The target is a BON domain-containing protein from Bacillota, and the sequence used here may be just one domain of it. Its binding site spans a stretch of strand and the loops nearby.

Target sequence: MWIRSQNGNILAYCQTLGFSEDGYGIAEVRDNCILILGDYETPEQAKYVMDMISQSVGHQVGVFQMPKEVRL

The starting design, a helical minibinder of 91 residues: MSEIKRKAAEIIAEVERRMEEEKPSSWQKVVALVNRVFAEYGLPPLTDAEIDYAMYLLIDVQGFSESEENTPEFLLKLARILARQAKKKLQ

This is the structural model for those sequences.
């Protein structure tokens, strides 16, 4: 799926997403390369964004925009 | 919650409290503030790599410009990101 990074500067076709090592961010993982797509204030916020991405896959959204901030 | 996670959360909260109290005016002062808190909890200071990674997250991921490095919004977010290292250092 197409994901636009948090600051808007990267548009990536993503196949594999994971949390960053500390759990505050979401990254696209390719081979030995990690691309950080967004970084949030809490691991719970990052998890919420991952759930939003998952829903977007289910509804076949064209391009997912990584939110600038998350309010829980 | 594990003891490490609880202690890390405590250290992050203390950094946030001191940011509000001291209101440092530069990113170098923020690094020094975080290092003082880490020292009080018996943790080693931030490394250059950890500082560089925090700057990368703010500038290249979140979208701050380099000219914003000493603005109050940048400095508060920097302190929070740097304080996240407490969990790794508690191991």
């Amino acid at each position: 799926m197409w994901i636009r990074s948090q600051n808007g500067n990267i548009l990536a076709y993503c196949q594999t997403l994971g949390f960053s090592e500390d759990g505050y961010g979401i990254a696209e993982v390719r081979d030995n390369c990690i691309l950080i797509l967004g970084d949030y204030e809490t691991p719970e916020q990052a998890k919420y964004v991952m759930d939003m991405i998952s829903q977007s896959v289910g509804h076949q959204v064209g391009v997912f925009q990584m939110p600038k901030e998350v309010r829980l | 919650m594990s003891e490490i996670k609880r202690k890390a959360a405590e250290i992050i909260a203390e950094v946030e409290r001191r940011m509000e109290e001291e209101k440092p005016s530069s990113w170098q002062k923020v690094v020094a503030l975080v290092n003082r808190v880490f020292a009080e909890y018996g943790l080693p200071p931030l490394t250059d790599a950890e500082i560089d990674y925090a700057m990368y997250l703010l500038i290249d991921v979140q979208g701050f410009s380099e000219s914003e490095e000493n603005t109050p919004e940048f400095l508060l977010k920097l302190a929070r990101i740097l304080a996240r290292q407490a969990k790794k250092k508690l191991q």

On the target, I36, L37, G38 and D39 form the strand portion of the site, while the loops supply Q6, N7, E21, D22, Y24, Y40, E41 and K68. The binder faces them with helices 3 and 4. All structures and effects here come from a prediction model, not from measurement, and real binding may differ.

Each candidate makes one or more swaps in the running best, initially the starting design, and is compared with it.

Q: R84, on binder helix 4, forms salt bridges with target D22 and D39 and rests against target Y24. What does R84E do?

A: Predicted affinity falls sharply, and the model cannot place the binder with confidence. Glutamate brings a negative charge to a spot flanked by aspartates, so repulsion probably replaces attraction. R84 stays.

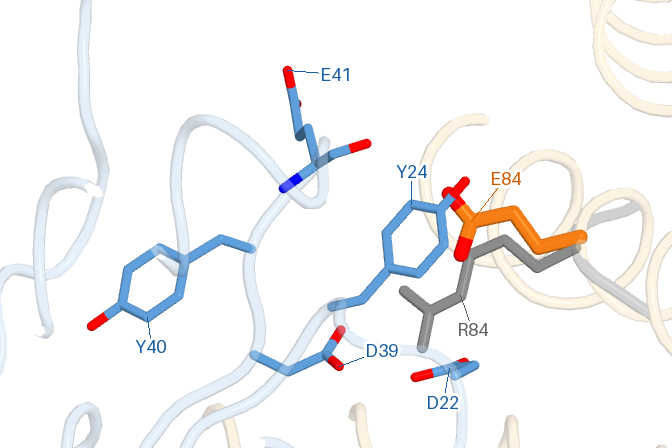
R84E laid onto the earlier design's pose near target D22, Y24 and D39, with the old side chain gray, the new one orange and target residues blue. Only one of the repeated predictions is pictured each time, with dashes for its possible hydrogen bonds; some don't hold up in repeat predictions, and the text doesn't count them.

Q: Binder G63, in a loop, only grazes target N7, while R84 engages D22, D39 and Y24. How does G63Y with R84V fare?

A: This candidate is expected to be a much weaker binder and is dropped. No reliable pose emerges. Valine is too short and nonpolar to replace arginine's salt bridges, and tyrosine may strain a loop suited to glycine, but the two effects cannot be separated.

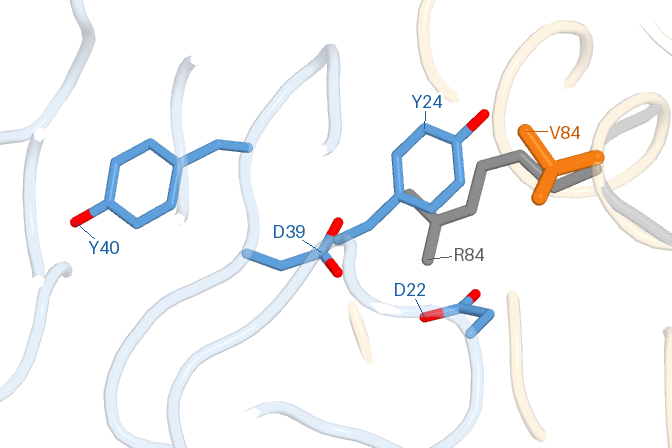
R84V laid onto the earlier design's pose beside target D22, Y24 and D39.

Q: What happens with R84K, which puts a different positive residue in the place that contacts target D22, D39 and Y24?

A: The swap is predicted to weaken binding greatly, again leaving the pose uncertain. Charge alone seems insufficient. Arginine's flat guanidinium group reaches farther and can donate hydrogen bonds in several directions, which may let it span both aspartates while lying against the tyrosine. The running best is unchanged.

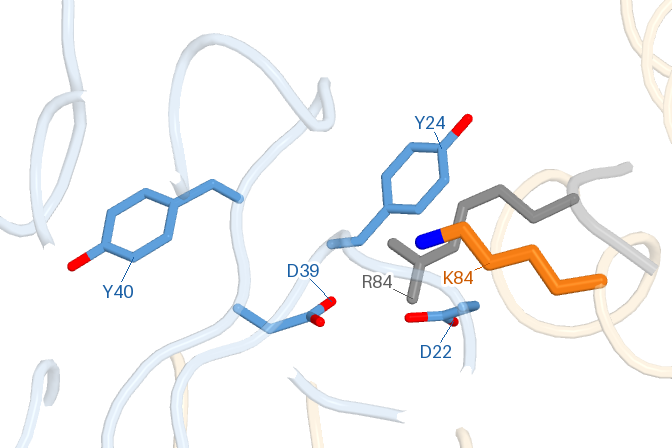
R84K with target D22, Y24, D39 and Y40.

Q: R80, also on binder helix 4, makes a salt bridge with target E41. What is the effect of R80Y?

A: The candidate is predicted to bind far worse and is set aside. The tyrosine leans on target Y24 and hydrogen-bonds to the backbone of E41, but its position no longer supplies a salt bridge, and binder K77 loses its own bridge to E41. The new contacts apparently cannot make up for positive charge beside this glutamate.

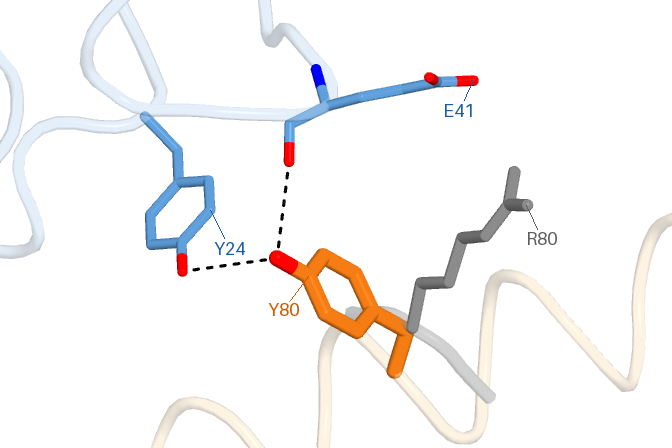
R80Y with target Y24 and E41.

Q: V61, on binder helix 3, sits against target I36 and G38 and shares a backbone-to-backbone hydrogen bond with N7, which G63 brushes. What comes of V61Y with G63V?

A: Predicted affinity drops steeply, so neither swap is kept. Y61 touches target N7, I36, L37 and G38 and hydrogen-bonds to Q6, N7 and the L37 backbone, while V63 skims N9. However, the binder shifts. Its Q85 and K87 reach target D22 and E44, L57 moves from D39 to I36, and the hydrogen bonds from D60 to N7 and Q62 to D39 disappear. The bulky ring may displace the helix, though the loop swap could also be responsible.

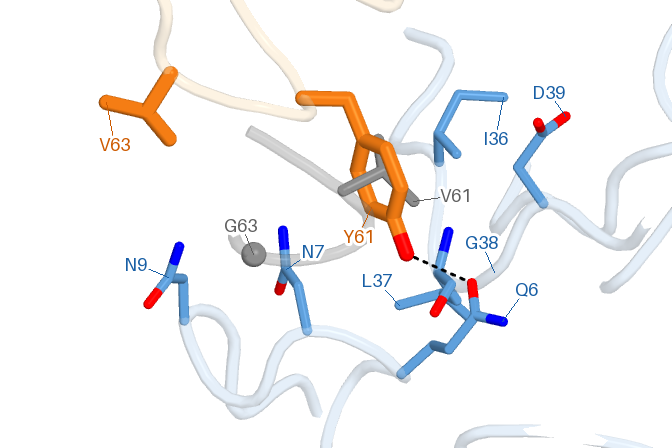
V61Y and G63V with target Q6, N7, N9 and the I36 to D39 stretch.

Q: Farther along binder helix 4, Q85 has no lasting target contact and K88 just brushes target E21. What do Q85R and K88R do together?

A: They are predicted to boost binding, and this candidate becomes the running best. Both arginines form salt bridges with E21, and R88 also lies against it. Their long, positive side chains seem to recruit an acidic residue that was hardly used, although neither swap can be credited alone.

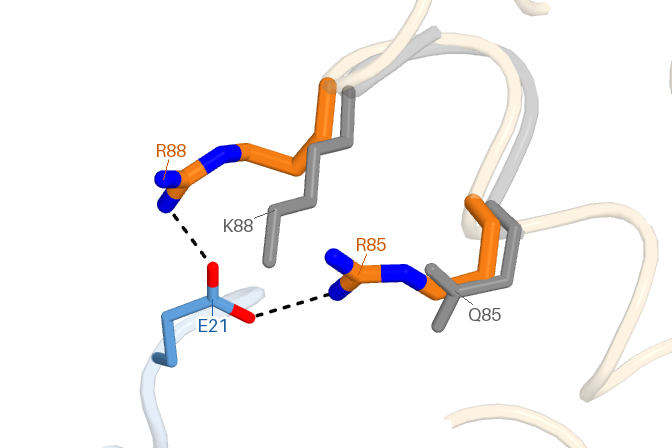
Q85R and K88R with target E21.

Q: L57, on binder helix 3, rests on target D39, which R84 also contacts along with D22 and Y24. How does L57P with R84V turn out?

A: The pair is predicted to diminish binding severely, and the model finds no dependable placement. Proline lacks the backbone NH that a helix needs and may distort helix 3, while valine removes the charge at 84. Either could be enough, and both are discarded.

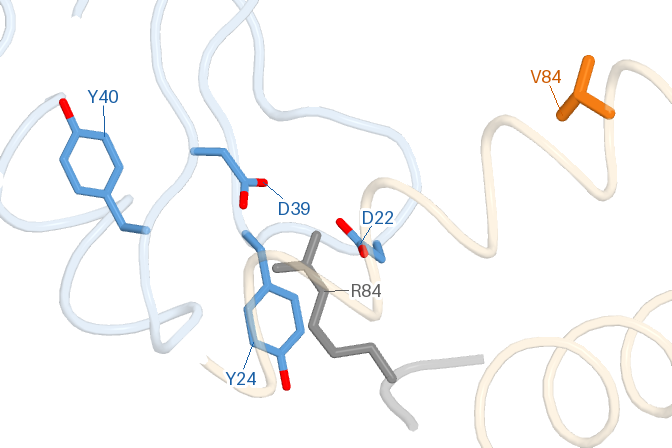
R84V laid onto the earlier design's pose near target D22, Y24, D39 and Y40.

Q: Q62, on binder helix 3, hydrogen-bonds to target D39. What follows from Q62D?

A: A weaker binder is expected, so Q62 remains. The aspartate forms a salt bridge with target K68, and binder Y56 gains a hydrogen bond to the I36 backbone, but K77 and R80 both lose their bridges to E41. Negative charge so near target D39 and E41 probably costs more than the pairing with K68 returns.

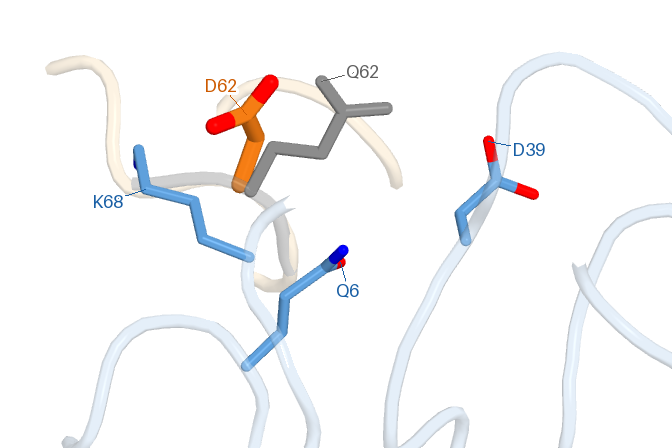
Q62D with target Q6, D39 and K68.

Q: Y56, on binder helix 3, lies against target I36. What does Y56W change?

A: Predicted affinity falls a long way, and the swap is rejected. Tryptophan still lies against I36, so the contacts do not explain the loss. Its larger ring system may simply fit less well.

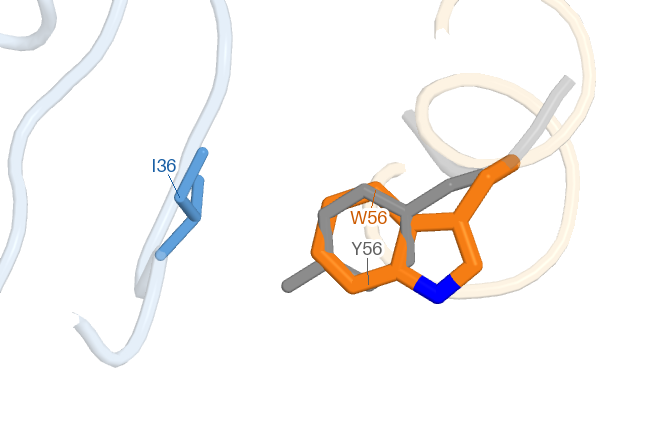
Y56W with target I36.

Q: I12, on binder helix 1, makes only glancing contact with target Y24. What is the result of I12M?

A: The candidate is predicted to bind better, and M12 joins the running best. Methionine touches Y24 just as lightly, so no new contact accounts for the gain. Its flexible, unbranched side chain might settle better within the binder, but that is conjecture.

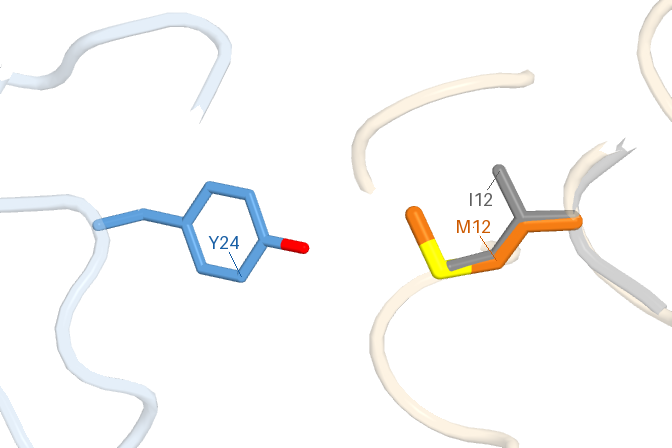
I12M with target Y24.

Q: K5, on binder helix 1, makes no consistent contact with the target. How does K5E compare?

A: Predicted binding is essentially unchanged, and the running best keeps K5. The glutamate does not engage the target either, which likely explains why reversing the charge matters so little here.

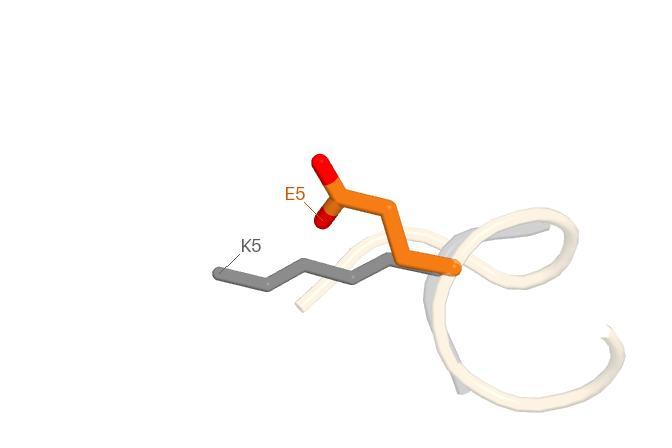
K5E, with no target residue near enough to be drawn.

Q: The backbone of D60, on binder helix 3, hydrogen-bonds to target N7, and R80 pairs with target E41. What happens with D60Q and R80E?

A: Together they are predicted to weaken binding drastically, with no trustworthy pose, and are not retained. Glutamate at 80 would be expected to repel E41, consistent with the earlier loss when tyrosine replaced this arginine. The part played by D60Q is unknown.

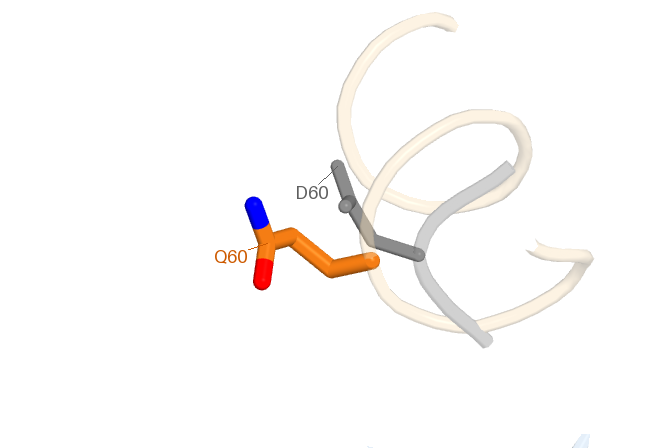
D60Q, with no target residue close enough to appear.

Q: In the running best, binder Q62 hydrogen-bonds to target D39 and, through its backbone, to K68. What does Q62R do?

A: Predicted affinity rises, making this the new running best. The arginine lies along D39, forms salt bridges with D39 and E41, and hydrogen-bonds to the backbone of D39 and Y40. A long, positive hydrogen-bond donor seems to suit this acidic patch, in keeping with the poorer result for aspartate.

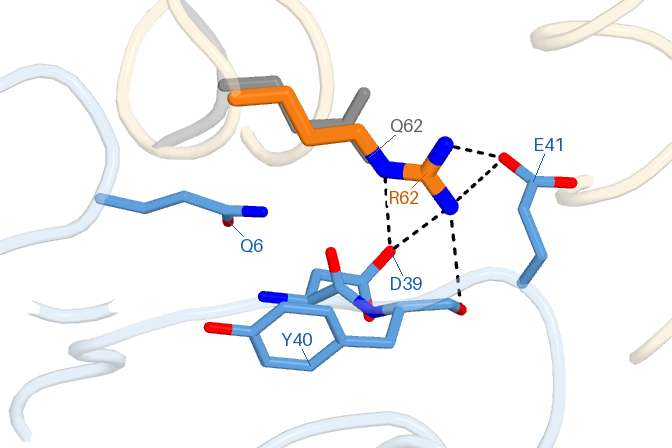
Q62R with target Q6, D39, Y40 and E41.

Q: On binder helix 4, K77 forms a salt bridge with target E41, and R85 forms one with E21. How does K77S with R85Y fare?

A: This candidate is predicted to bind worse, so K77 and R85 stay. Serine scarcely reaches E41, and tyrosine finds no steady partner. Binder Y56 also comes away from I36, and R88 no longer lies against E21. Lost charge pairing is the likely cause, though each swap's share is unclear.

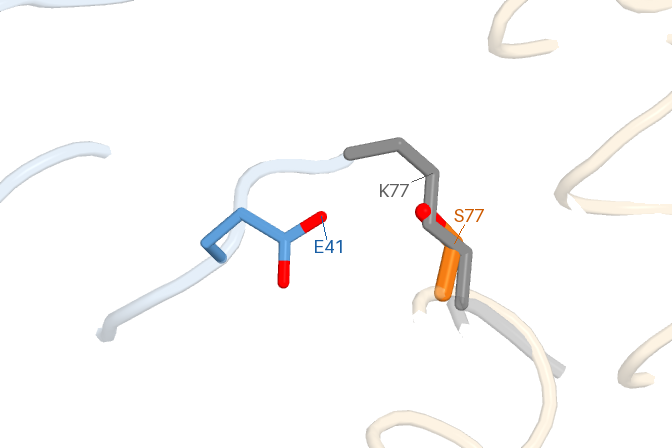
K77S with target E41.

Q: Y53, on binder helix 3, is only lightly in touch with target I36. What is the effect of Y53M?

A: Predicted affinity holds about level, and the swap is not carried forward. Methionine is similarly peripheral, and binder L57 takes over from Y56 in contacting I36. One hydrophobic contact may simply offset the other.

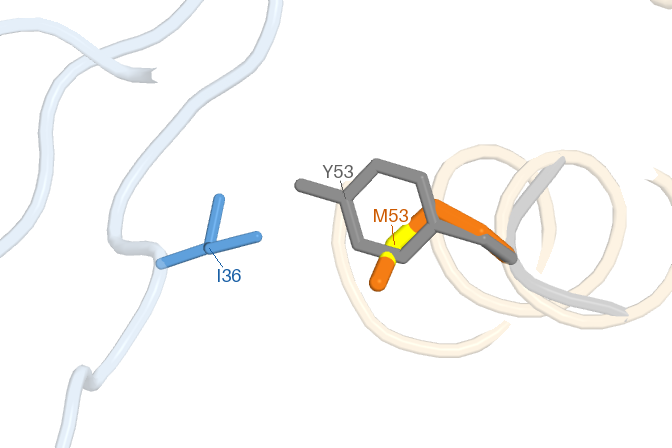
Y53M with target I36.

Q: Binder R62 forms salt bridges with target D39 and E41 and hydrogen-bonds to the backbone of D39 and Y40. What comes of R62E?

A: The swap is predicted to diminish binding greatly, so R62 is retained. Glutamate places a negative charge close to D39. Although binder L57 picks up a contact with I36, K77 and R80 lose their bridges to E41, just as they did with aspartate at 62. Repulsion here probably unsettles the neighboring charge pairs.

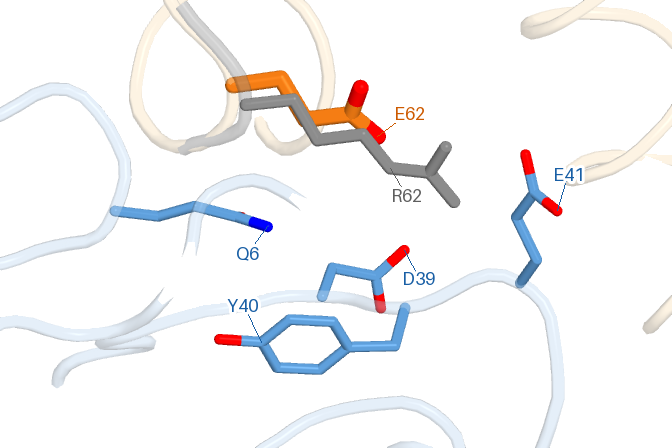
R62E with target Q6, D39, Y40 and E41.

Q: Binder L57 rests against target D39. How does L57F turn out?

A: It is expected to be a far weaker binder, and L57 stays. The pose is too uncertain to reveal new contacts. A rigid aromatic ring may be too bulky for the space leucine occupies against the strand.

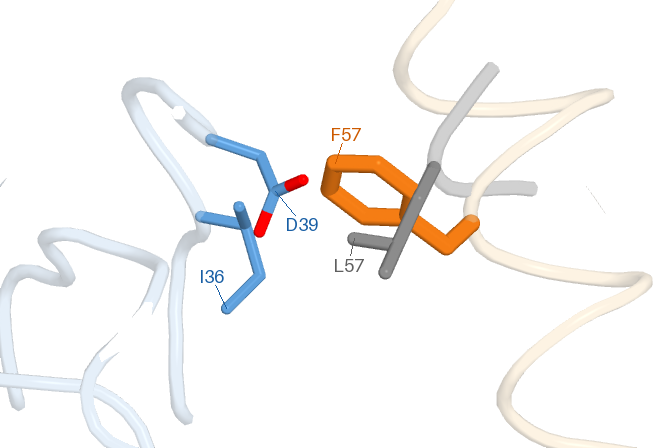
L57F with target I36 and D39.

The best design overall carries I12M, Q62R, Q85R and K88R. It is predicted to bind far better than the starting design, and its interface is modelled with confidence.

Its sequence: MSEIKRKAAEIMAEVERRMEEEKPSSWQKVVALVNRVFAEYGLPPLTDAEIDYAMYLLIDVRGFSESEENTPEFLLKLARILARRAKRKLQ

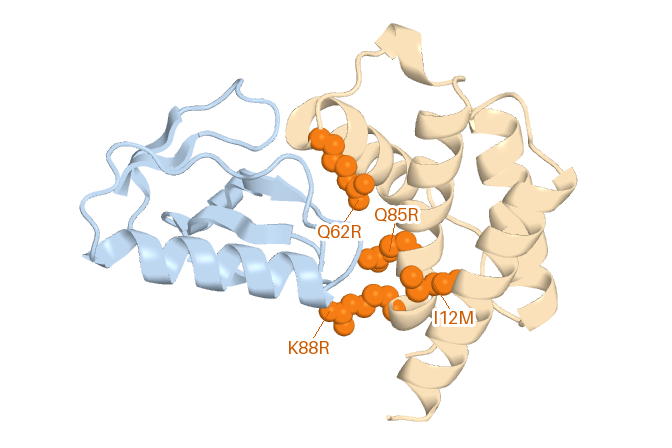
The final complex, with the target pale blue, the binder pale orange and the side chains that differ from the start shown as orange spheres.

Against this target, the predictions favor long, positive side chains facing the acidic residues. Binder position 84 calls for arginine, which spans target D22 and D39 beside Y24, and even lysine is a poor substitute. Arginine is also favored at 62, where it engages D39, E41 and the nearby backbone. K77 and R80 add salt bridges to E41, and arginines at 85 and 88, introduced as a pair, extend the interface to E21.

Along the target's strand, the predictions favor keeping the existing fit of helix 3: Y56 on I36, L57 on D39 and V61 on I36 and G38, with the backbone of binder residues 60 and 61 hydrogen-bonding to N7. At the periphery, methionine is preferred to isoleucine at 12 for reasons that remain unclear, while the swaps tried at 5 and 53 make little difference.

The predictions argue against acidic residues at 62 and 84, against giving up the positive charge at 80, and against larger aromatic rings at 56 and 57. Tyrosine at 61 and proline at 57 also look risky, though each was tried only alongside another swap. A new contact is not enough when established salt bridges or hydrogen bonds are lost along the way.